Antibody substitutions against a TF-B3 domain-containing protein

How can an antibody cover exposed aromatic rings while also satisfying nearby glutamates, whose charges are costly to remove from water? That is the problem posed by this site on a TF-B3 domain-containing protein from Nicotiana attenuata. All structures and binding effects here are computed, not measured.

Target: MNTNVWIEEEFYPWFWMKVPKSYIKRDVLFIPKSICGYLPPISVKTMLRCNGKEWALTLTSGVRRRLVNGWKQFVVDNNLKKGNVLLFELVEATSGVVIFSVEELGLINA

Starting antibody Fv: VH: QVQLQESGPGLVKPSQTLSLTCSFSGFSLDTKSSAVGWIRQPSGKGLEWLAYILSEDVKIYNPSLKSRLTISKDTSKNQVSLKITSVTAADTAVYFCARINSSYFPYWGQGTLVTVSS VL: DIQMTQSTSSLSASVGDRVTITCRASQRVYNRLAWYQQKPGKAVKLLIYYISRLKSGVPSRFSGSGSGTDYTLTISSLQQEDFATYFCQQGDDGTFTFGQGTKLEIK

Predicted complex (target, then binder):
Amino acid sequence: MNTNVWIEEEFYPWFWMKVPKSYIKRDVLFIPKSICGYLPPISVKTMLRCNGKEWALTLTSGVRRRLVNGWKQFVVDNNLKKGNVLLFELVEATSGVVIFSVEELGLINA
Amino acid sequence: QVQLQESGPGLVKPSQTLSLTCSFSGFSLDTKSSAVGWIRQPSGKGLEWLAYILSEDVKIYNPSLKSRLTISKDTSKNQVSLKITSVTAADTAVYFCARINSSYFPYWGQGTLVTVSS
Amino acid sequence: DIQMTQSTSSLSASVGDRVTITCRASQRVYNRLAWYQQKPGKAVKLLIYYISRLKSGVPSRFSGSGSGTDYTLTISSLQQEDFATYFCQQGDDGTFTFGQGTKLEIK
């Protein structure tokens, strides 16, 4: 029995982000406040699933939740660049693991 | 109680610009967890996605129609608009707006018919 | 671009029948596959998302399955109200593509 609380909505919590230059350079991604309430309050192993592959990271505890220790590798392996738009879906959030499904929506055409 | 409702001109002449408005309630288009899009259904045909808009004015268009489409929002009015330029009879369809949840459409409007005719 | 093909455009069945509707993607869509029901004069209705998850309020006789490029919607015991057109939809590439639809008719 996991101890996390899903909202009893019919859908996974989700968010999008446009990748800023700083996220290309640093091994950190900040989780939007709108998602933080669904996450276990502790530091936890996190997986990003994208295109049938997985990347392991750490979700930090505390007020400013972040993905660290694996974000940079995800950026490199997926050739992410400034302006790419990513869509994240929270598909699992337990005290043992957090899993995001990630989809790249591509570069924004101005 | 998410609701969406389309409004449009009903009849548009060829070569003109078709303008549609989606008015919605029960959610806001001002978070990184909200999106609204447009889908159409020509008579006797299937569903064709046209465009969607995320918060902060991020817009994604169907590539086959991108040159003729403009999507926009007015967050204070809870409205999303779509314009289609240079219309022809092929643009005759029922037009739906829908809330998007990541990769699918959980809530749809009832649709509004637009006929392109001389 | 990911093409979605529903090879059967119409299907006849009787109340009580088990019905299976198929959908094929031109490439892998992983878990971003949904099913919709459309009846004349009614709003389009989401039935299933993420291949097999039922939307709240959808009867349990509806189920979804599949993997890779091949997906199915199953109605285990067809009811009178289930005669409608059914569409599959992918959302894996940042765009959305629908199948052509399968119309389910009374035999």
């Amino acid at each position: 029995m996991n101890t996390n609380v899903w909202i009893e909505e019919e859908f996974y919590p989700w968010f999008w982000m446009k990748v800023p230059k700083s996220y290309i350079k640093r091994d950190v991604l900040f989780i939007p406040k709108s998602i933080c309430g669904y996450l276990p309050p502790i530091s936890v192993k996190t997986m990003l699933r994208c295109n049938g592959k997985e990347w392991a990271l750490t979700l930090t505890s505390g007020v400013r939740r972040r993905l660290v220790n694996g974000w940079k590798q995800f950026v490199v392996d997926n050739n992410l660049k400034k302006g790419n738009v990513l869509l994240f879906e929270l598909v699992e959030a337990t005290s043992g693991v957090v899993i995001f499904s990630v989809e790249e929506l591509g570069l924004i055409n101005a | 109680q998410v609701q969406l409702q389309e409004s449009g001109p009903g009849l548009v002449k060829p070569s003109q610009t078709l303008s549609l408005t989606c008015s919605f309630s029960g959610f806001s288009l001002d978070t990184k967890s909200s999106a609204v899009g447009w889908i159409r259904q020509p008579s006797g045909k299937g569903l064709e996605w046209l465009a969607y808009i995320l918060s902060e004015d991020v817009k994604i268009y169907n590539p086959s129609l991108k040159s003729r489409l403009t999507i926009s929002k007015d967050t204070s009015k809870n409205q999303v608009s779509l314009k289609i330029t240079s219309v022809t009879a092929a643009d005759t369809a029922v037009y739906f707006c829908a809330r998007i949840n990541s990769s699918y459409f959980p809530y749809w409007g009832q649709g509004t018919l637009v006929t392109v005719s001389s | 671009d990911i093409q979605m093909t529903q090879s059967t455009s119409s299907l006849s069945a009787s109340v009580g029948d088990r019905v299976t509707i198929t959908c094929r993607a031109s490439q892998r869509v992983y878990n971003r596959l949904a099913w919709y029901q459309q009846k004349p004069g009614k709003a389009v209705k989401l039935l299933i998302y993420y291949i097999s998850r039922l939307k709240s309020g959808v009867p349990s006789r509806f189920s979804g399955s599949g993997s890779g490029t091949d997906y199915t919607l199953t109605i285990s015991s067809l009811q009178q109200e289930d005669f409608a057109t059914y569409f599959c939809q992918q959302g894996d590439d940042g765009t959305f593509t629908f199948g052509q639809g399968t119309k389910l008719e009374i035999k």

Numbering is sequential along each chain. Antibody residues are marked heavy or light, and unmarked residues belong to the target. Each mutant is compared with the parent, the best design so far.

1. Heavy Ser55 hydrogen-bonds to Trp16. Does changing heavy serine 55 to valine improve or worsen binding? It is predicted to worsen it. No reliable structure emerges, but valine lacks the hydroxyl that made this bond, which may explain the loss.

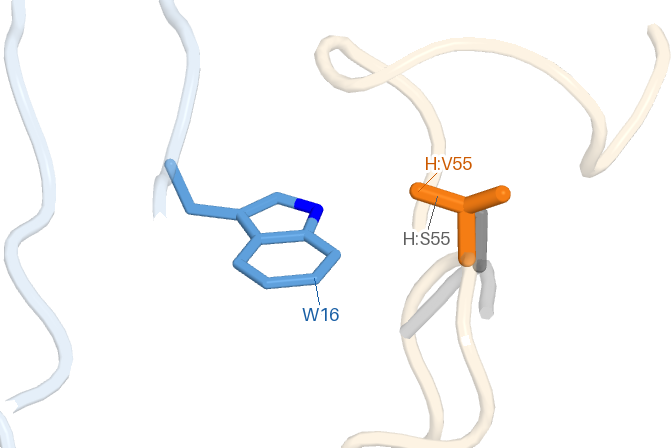
Heavy serine 55 to valine beside Trp16, with the old side chain gray, the new one orange and the target blue. The close-ups each come from a single predicted structure, whose polar contacts are dashed; a bond that most other predictions lack is treated as absent in the text.

2. Heavy Ser33 hydrogen-bonds to the Trp14 backbone. What is the expected effect of heavy serine 33 to leucine? It is expected to diminish binding. The mutant's placement is uncertain; a pure hydrocarbon may be a poor neighbor for polar backbone groups.

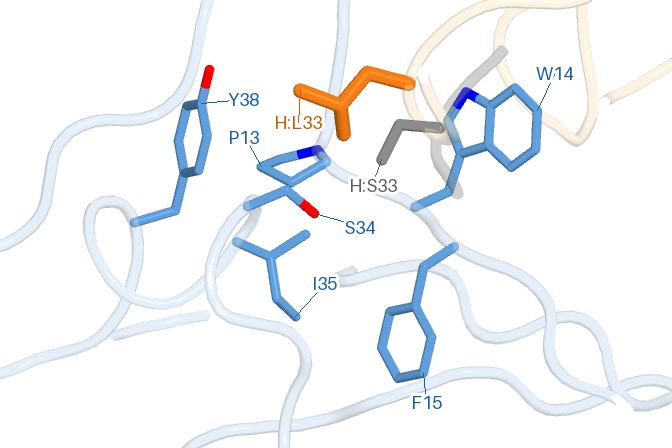
Heavy serine 33 to leucine near Trp14, Phe15 and Ile35.

3. Heavy Ser102 touches Trp14 and Leu87, light Tyr50 touches Tyr12, and both hydrogen-bond to Glu89. What do heavy serine 102 to asparagine and light tyrosine 50 to leucine do? They weaken predicted binding. Glu89 may lose partners, but there is no dependable model, and neither substitution is tested alone.

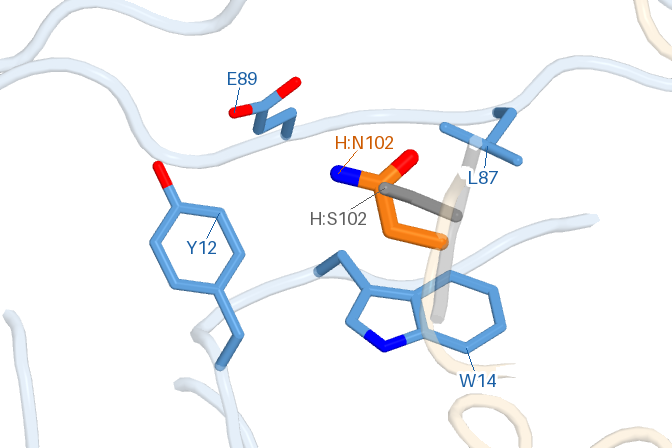
Heavy serine 102 to asparagine near Trp14, Leu87 and Glu89.

4. Heavy Ile60 grazes Ile108, and light Ser56 grazes Glu10. Do heavy isoleucine 60 to threonine and light serine 56 to lysine help or hurt? Together they hurt computed binding. The complex is unresolved, and such marginal contacts do not explain why.

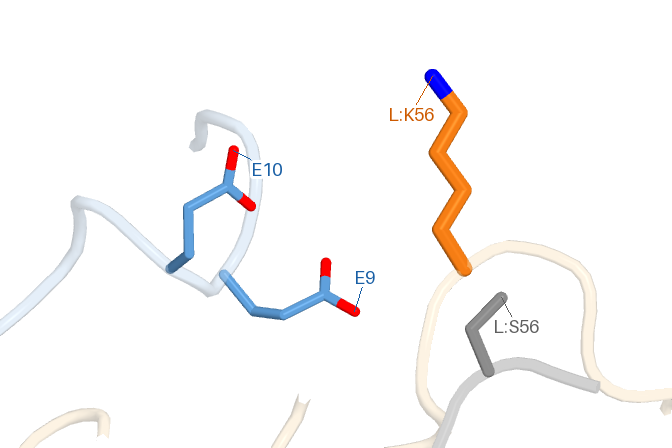
Light serine 56 to lysine near Glu9 and Glu10.

5. Heavy Leu54 rests against Trp14 and Trp16. What should we expect from heavy leucine 54 to methionine? Binding is expected to diminish. The new geometry is uncertain, but branched leucine may fit these rings better than flexible methionine.

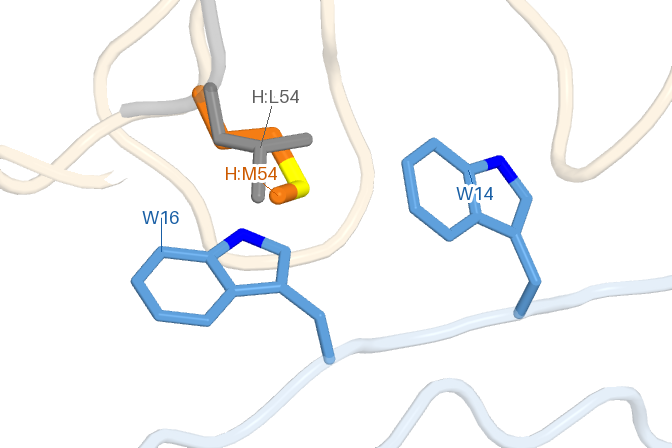
Heavy leucine 54 to methionine beside Trp14 and Trp16.

6. Heavy Asn101, in CDR-H3, hydrogen-bonds to Trp14. What does heavy asparagine 101 to glycine do? Nothing notable: predicted binding holds steady, and the parent stays. Glycine hardly reaches Trp14, suggesting that the asparagine's bond adds little.

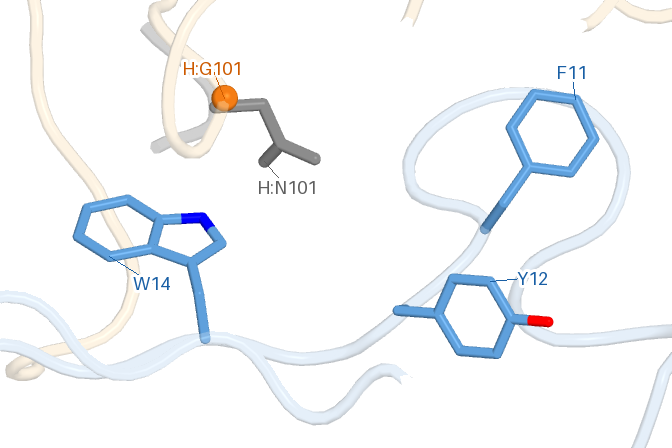
Heavy asparagine 101 to glycine near Phe11, Tyr12 and Trp14.

7. Light Arg32, in CDR-L1, forms salt bridges with Glu89 and Glu103 and hydrogen-bonds to Ser101. Does light arginine 32 to alanine improve or worsen binding? It worsens modelled binding. No trustworthy arrangement is found; the likely cost is leaving two glutamates without their positive partner.

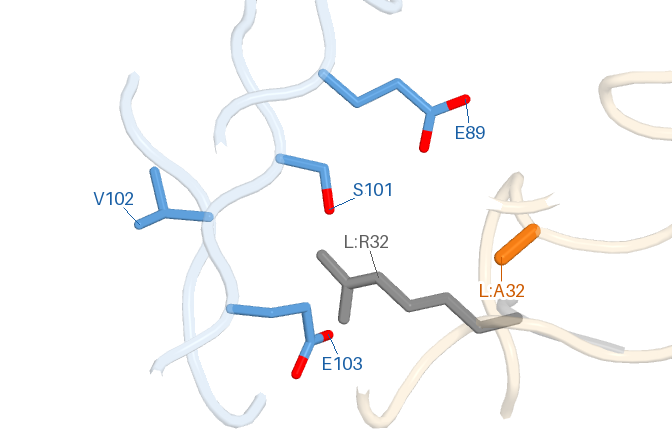
Light arginine 32 to alanine near Glu89, Ser101 and Glu103.

8. Heavy Ser33 bonds to the Trp14 backbone, while light Asp92 only brushes Glu103. What is expected of heavy serine 33 to aspartate with light aspartate 92 to isoleucine? Essentially no effect is predicted, so neither is kept. Heavy Asp33 bonds to Trp14 through its own backbone, and light Ile92 remains peripheral. Contacts with Trp16, Gly52 and Ile108 lapse elsewhere, without evident net cost.

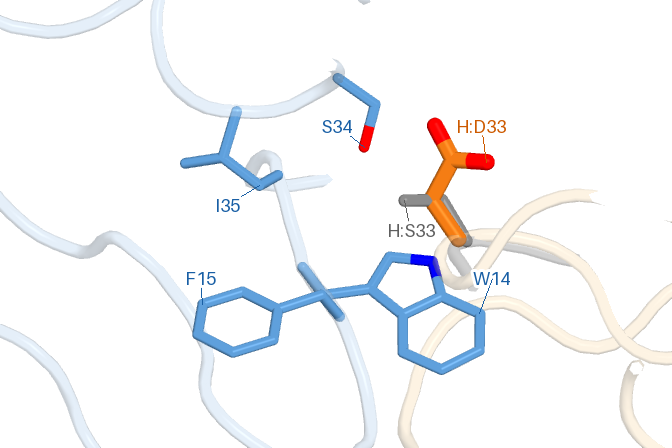
Heavy serine 33 to aspartate near Trp14, Phe15 and Ser34.

9. Heavy Asn101 offers a hydrogen bond to Trp14. What does heavy asparagine 101 to histidine do? It greatly strengthens predicted binding, and this mutant becomes the parent. Histidine lies against Phe11 and Trp14 and hydrogen-bonds to the Tyr12 backbone. Its flat, polar ring probably suits both the aromatic faces and the backbone between them. Heavy Ser103 also gains a bond to Glu103, and light Asn31 and Arg32 gain bonds to Ser101, while light Tyr50 loses its bond to Glu89.

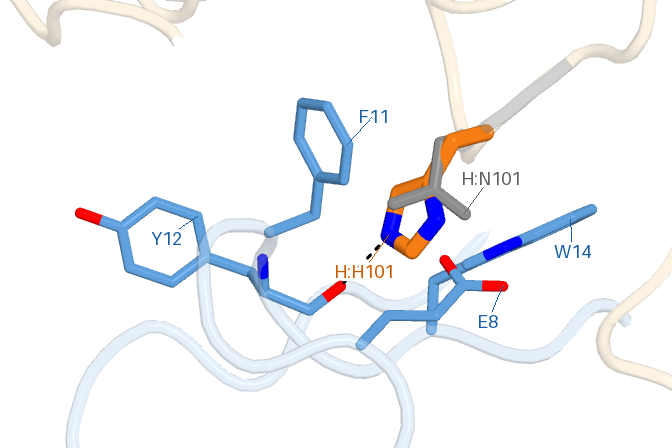
Heavy asparagine 101 to histidine near Phe11, Tyr12 and Trp14.

10. Light Tyr30 touches Asn51 and Gly52, and light Arg32 engages Glu89, Glu103 and Ser101. Do light tyrosine 30 to serine and light arginine 32 to lysine improve or worsen binding? Neither; the prediction looks neutral, and the parent stays. Serine makes no lasting contact, and lysine keeps both salt bridges but drops the Ser101 bonds. Charge may be what matters most, though new contacts from heavy Lys32 and Ser33 could offset losses.

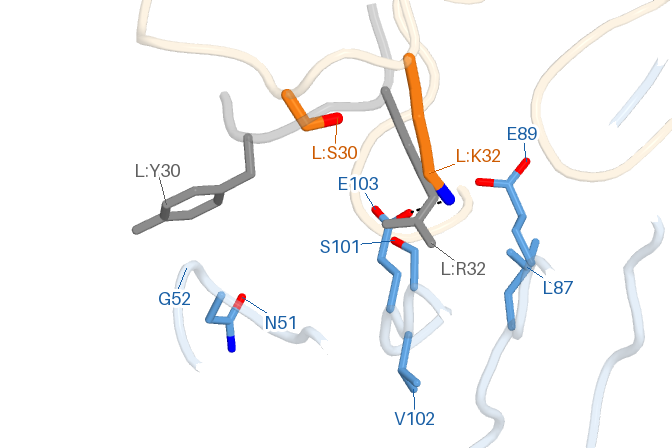
Light tyrosine 30 to serine and arginine 32 to lysine near Asn51, Glu89 and Glu103.

11. Heavy Lys32 touches Trp16 and pairs with it backbone to backbone; light Lys55 touches Phe11. What is the expected effect of heavy lysine 32 to asparagine with light lysine 55 to arginine? They are expected to enhance binding, and both pass into the new parent. Each keeps its predecessor's contacts. Heavy Ser55 trades its Trp16 hydrogen bond for packing, while heavy Ala35 and Glu56 ease away from the tryptophans. These shifts do not clearly explain the gain, which belongs to the pair.

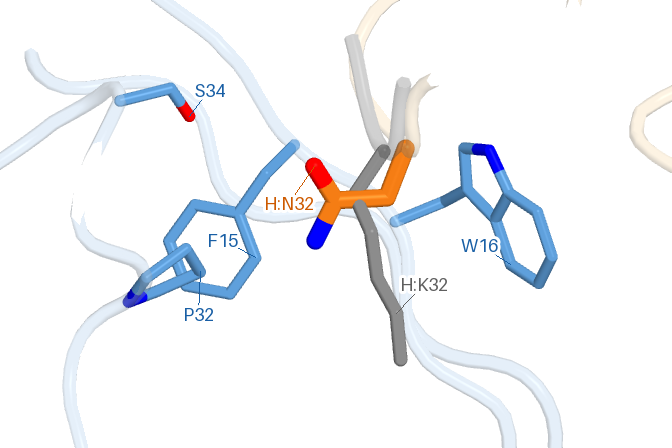
Heavy lysine 32 to asparagine near Phe15, Trp16 and Pro32.

12. Heavy His101 contacts Phe11, Tyr12 and Trp14. What does heavy histidine 101 to glycine do? It sharply weakens computed binding. Glycine only skims Trp14, and heavy Ser33 and Ser103 lose their hydrogen bonds to the target. The ring therefore seems to steady neighboring contacts as well as making its own.

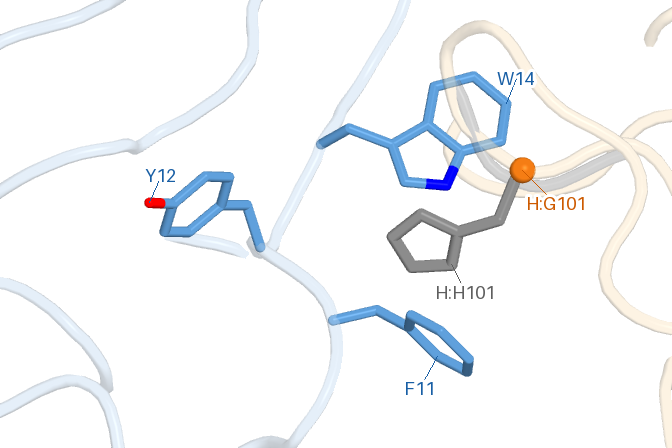
Heavy histidine 101 to glycine near Phe11, Tyr12 and Trp14.

13. The heavy Ser33 backbone bonds to Trp14. Does heavy serine 33 to arginine help or hurt? Neither, by prediction, so serine stays. Arginine preserves that bond, adds one to the Trp14 backbone and reaches Phe15 and Ile35. Immobilizing its long side chain may cancel the benefit.

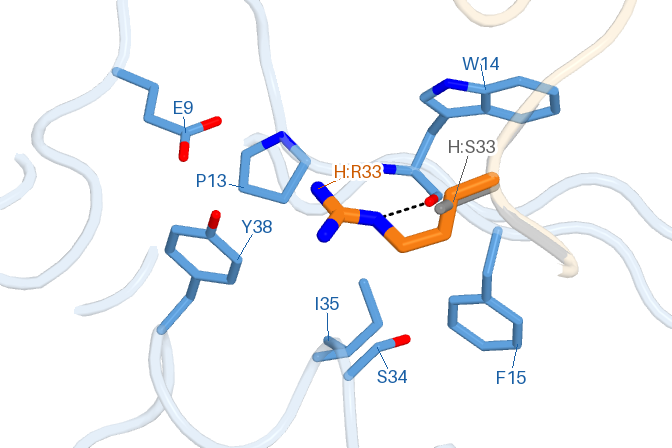
Heavy serine 33 to arginine near Trp14, Phe15 and Ile35.

14. Heavy His101 contacts Phe11, Tyr12 and Trp14, while light Arg32 bridges Glu89 and Glu103. What should heavy histidine 101 to threonine with light arginine 32 to lysine do? They are expected to diminish binding greatly. Threonine touches only Phe11, whereas lysine retains both salt bridges. Losing the ring is the likelier cause, although threonine is not tested alone.

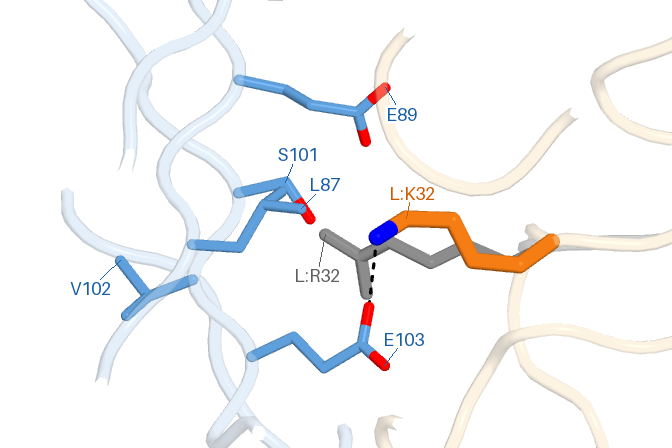
Light arginine 32 to lysine near Glu89, Ser101 and Glu103.

15. Starting from those same contacts, what do heavy histidine 101 to glycine and light arginine 32 to lysine do? They greatly weaken predicted binding. Lysine holds both glutamates and Ser101, but glycine scarcely meets Trp14. Mutant 12 suggests that the glycine is enough to account for the drop.

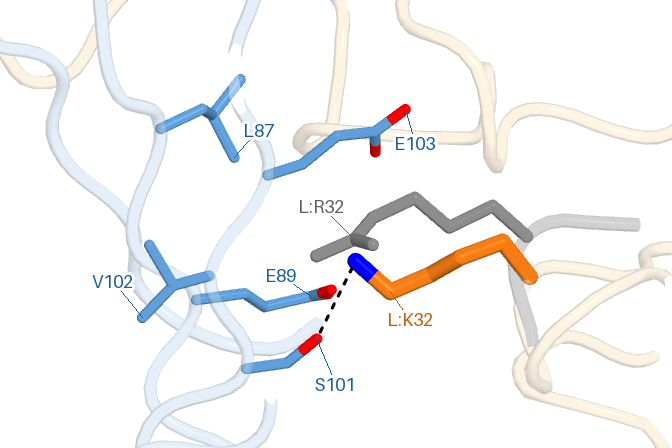
Light arginine 32 to lysine beside Leu87, Glu89, Ser101 and Glu103.

16. Heavy Asn32 touches and bonds to Trp16, while heavy Glu56 has no persistent contact. Do heavy asparagine 32 to arginine and heavy glutamate 56 to aspartate improve or worsen binding? They make modelled binding far worse. Arginine preserves the Trp16 contacts, and aspartate now touches that residue as heavy Ser55 lets go. The contacts leave so large a loss unexplained.

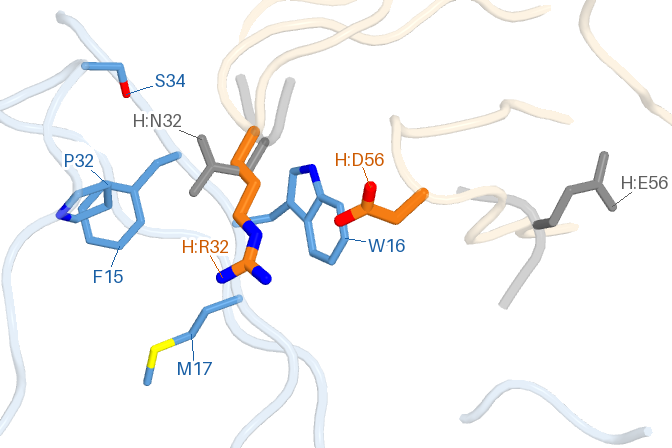
Heavy asparagine 32 to arginine and glutamate 56 to aspartate around Phe15, Trp16 and Met17.

17. Heavy Ser102 sits against Trp14, Leu87 and Glu89, and the light Ser56 backbone bonds to Glu10. What is expected of heavy serine 102 to lysine with light serine 56 to tyrosine? Binding is expected to fall steeply. Tyrosine keeps the bond and leans on Glu10. Lysine forms salt bridges with Glu89 and Glu103, but light Arg32 loses Glu103. Two cations may be competing in a tight space, though neither substitution is isolated.

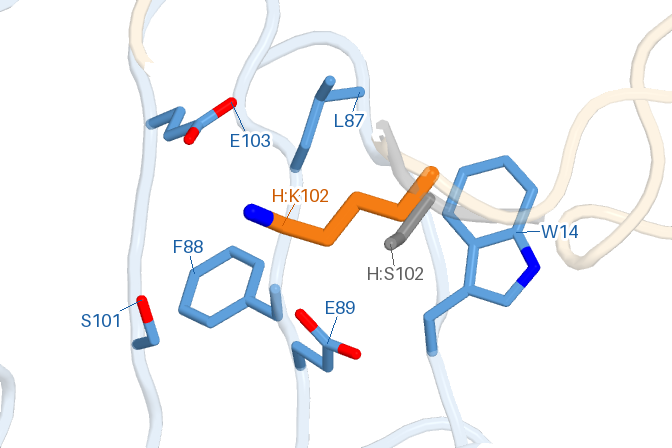
Heavy serine 102 to lysine near Trp14, Glu89 and Glu103.

18. Heavy Ala35 just grazes Trp14. What does heavy alanine 35 to tryptophan do? It severely weakens predicted binding. The new ring reaches Trp14, Trp16 and Leu105, but heavy Asn32 and Ser33 lose their backbone bonds. Its bulk probably pries CDR-H1 off the target strand.

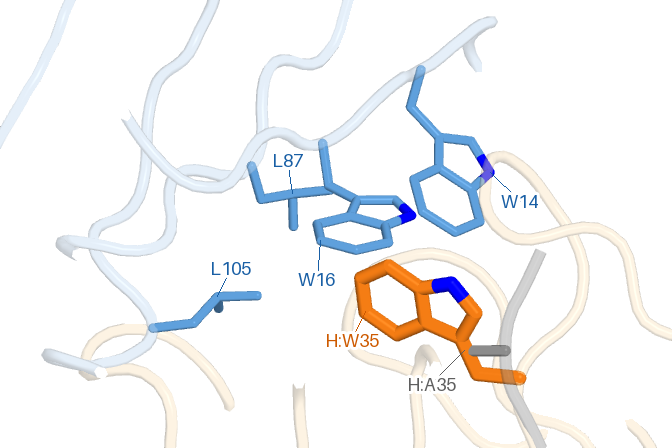
Heavy alanine 35 to tryptophan near Trp14, Trp16 and Leu105.

The best design overall is mutant 11, which carries heavy His101, heavy Asn32 and light Arg55. Its interface is confidently modelled, and its predicted binding is far better than that of the start.

Final design: VH: QVQLQESGPGLVKPSQTLSLTCSFSGFSLDTNSSAVGWIRQPSGKGLEWLAYILSEDVKIYNPSLKSRLTISKDTSKNQVSLKITSVTAADTAVYFCARIHSSYFPYWGQGTLVTVSS VL: DIQMTQSTSSLSASVGDRVTITCRASQRVYNRLAWYQQKPGKAVKLLIYYISRLRSGVPSRFSGSGSGTDYTLTISSLQQEDFATYFCQQGDDGTFTFGQGTKLEIK

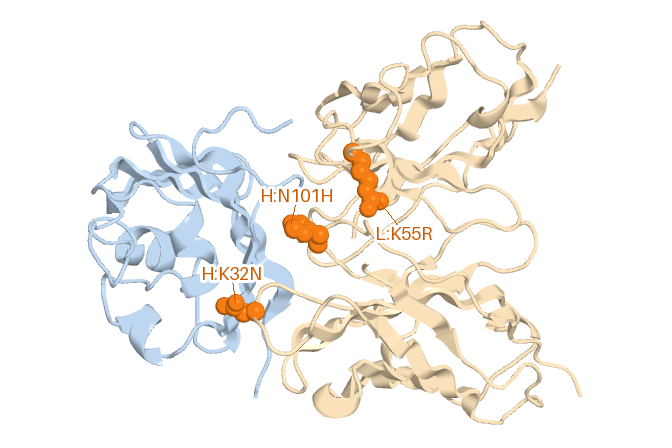
The final complex, with the target pale blue, the antibody pale orange and the substituted side chains as orange spheres.

What does this target want from a binder? At its aromatic patch, the predictions favor histidine at heavy 101, a ring that meets Phe11 and Trp14 while bonding to the Tyr12 backbone. Along the Trp14 to Trp16 strand, they favor intact backbone bonds from heavy 32 and 33, with leucine at heavy 54 and serine at heavy 55. Heavy Asn32 and light Arg55 are favored as a pair. At Glu89 and Glu103, they favor a positive side chain at light 32, arginine or probably lysine, and apparently a small polar one at heavy 102.

The predictions argue against leucine at heavy 33, great bulk at heavy 35 and, less certainly, a competing cation at heavy 102. Extra contacts appear to be a poor trade when they displace the existing backbone bonds or salt bridges.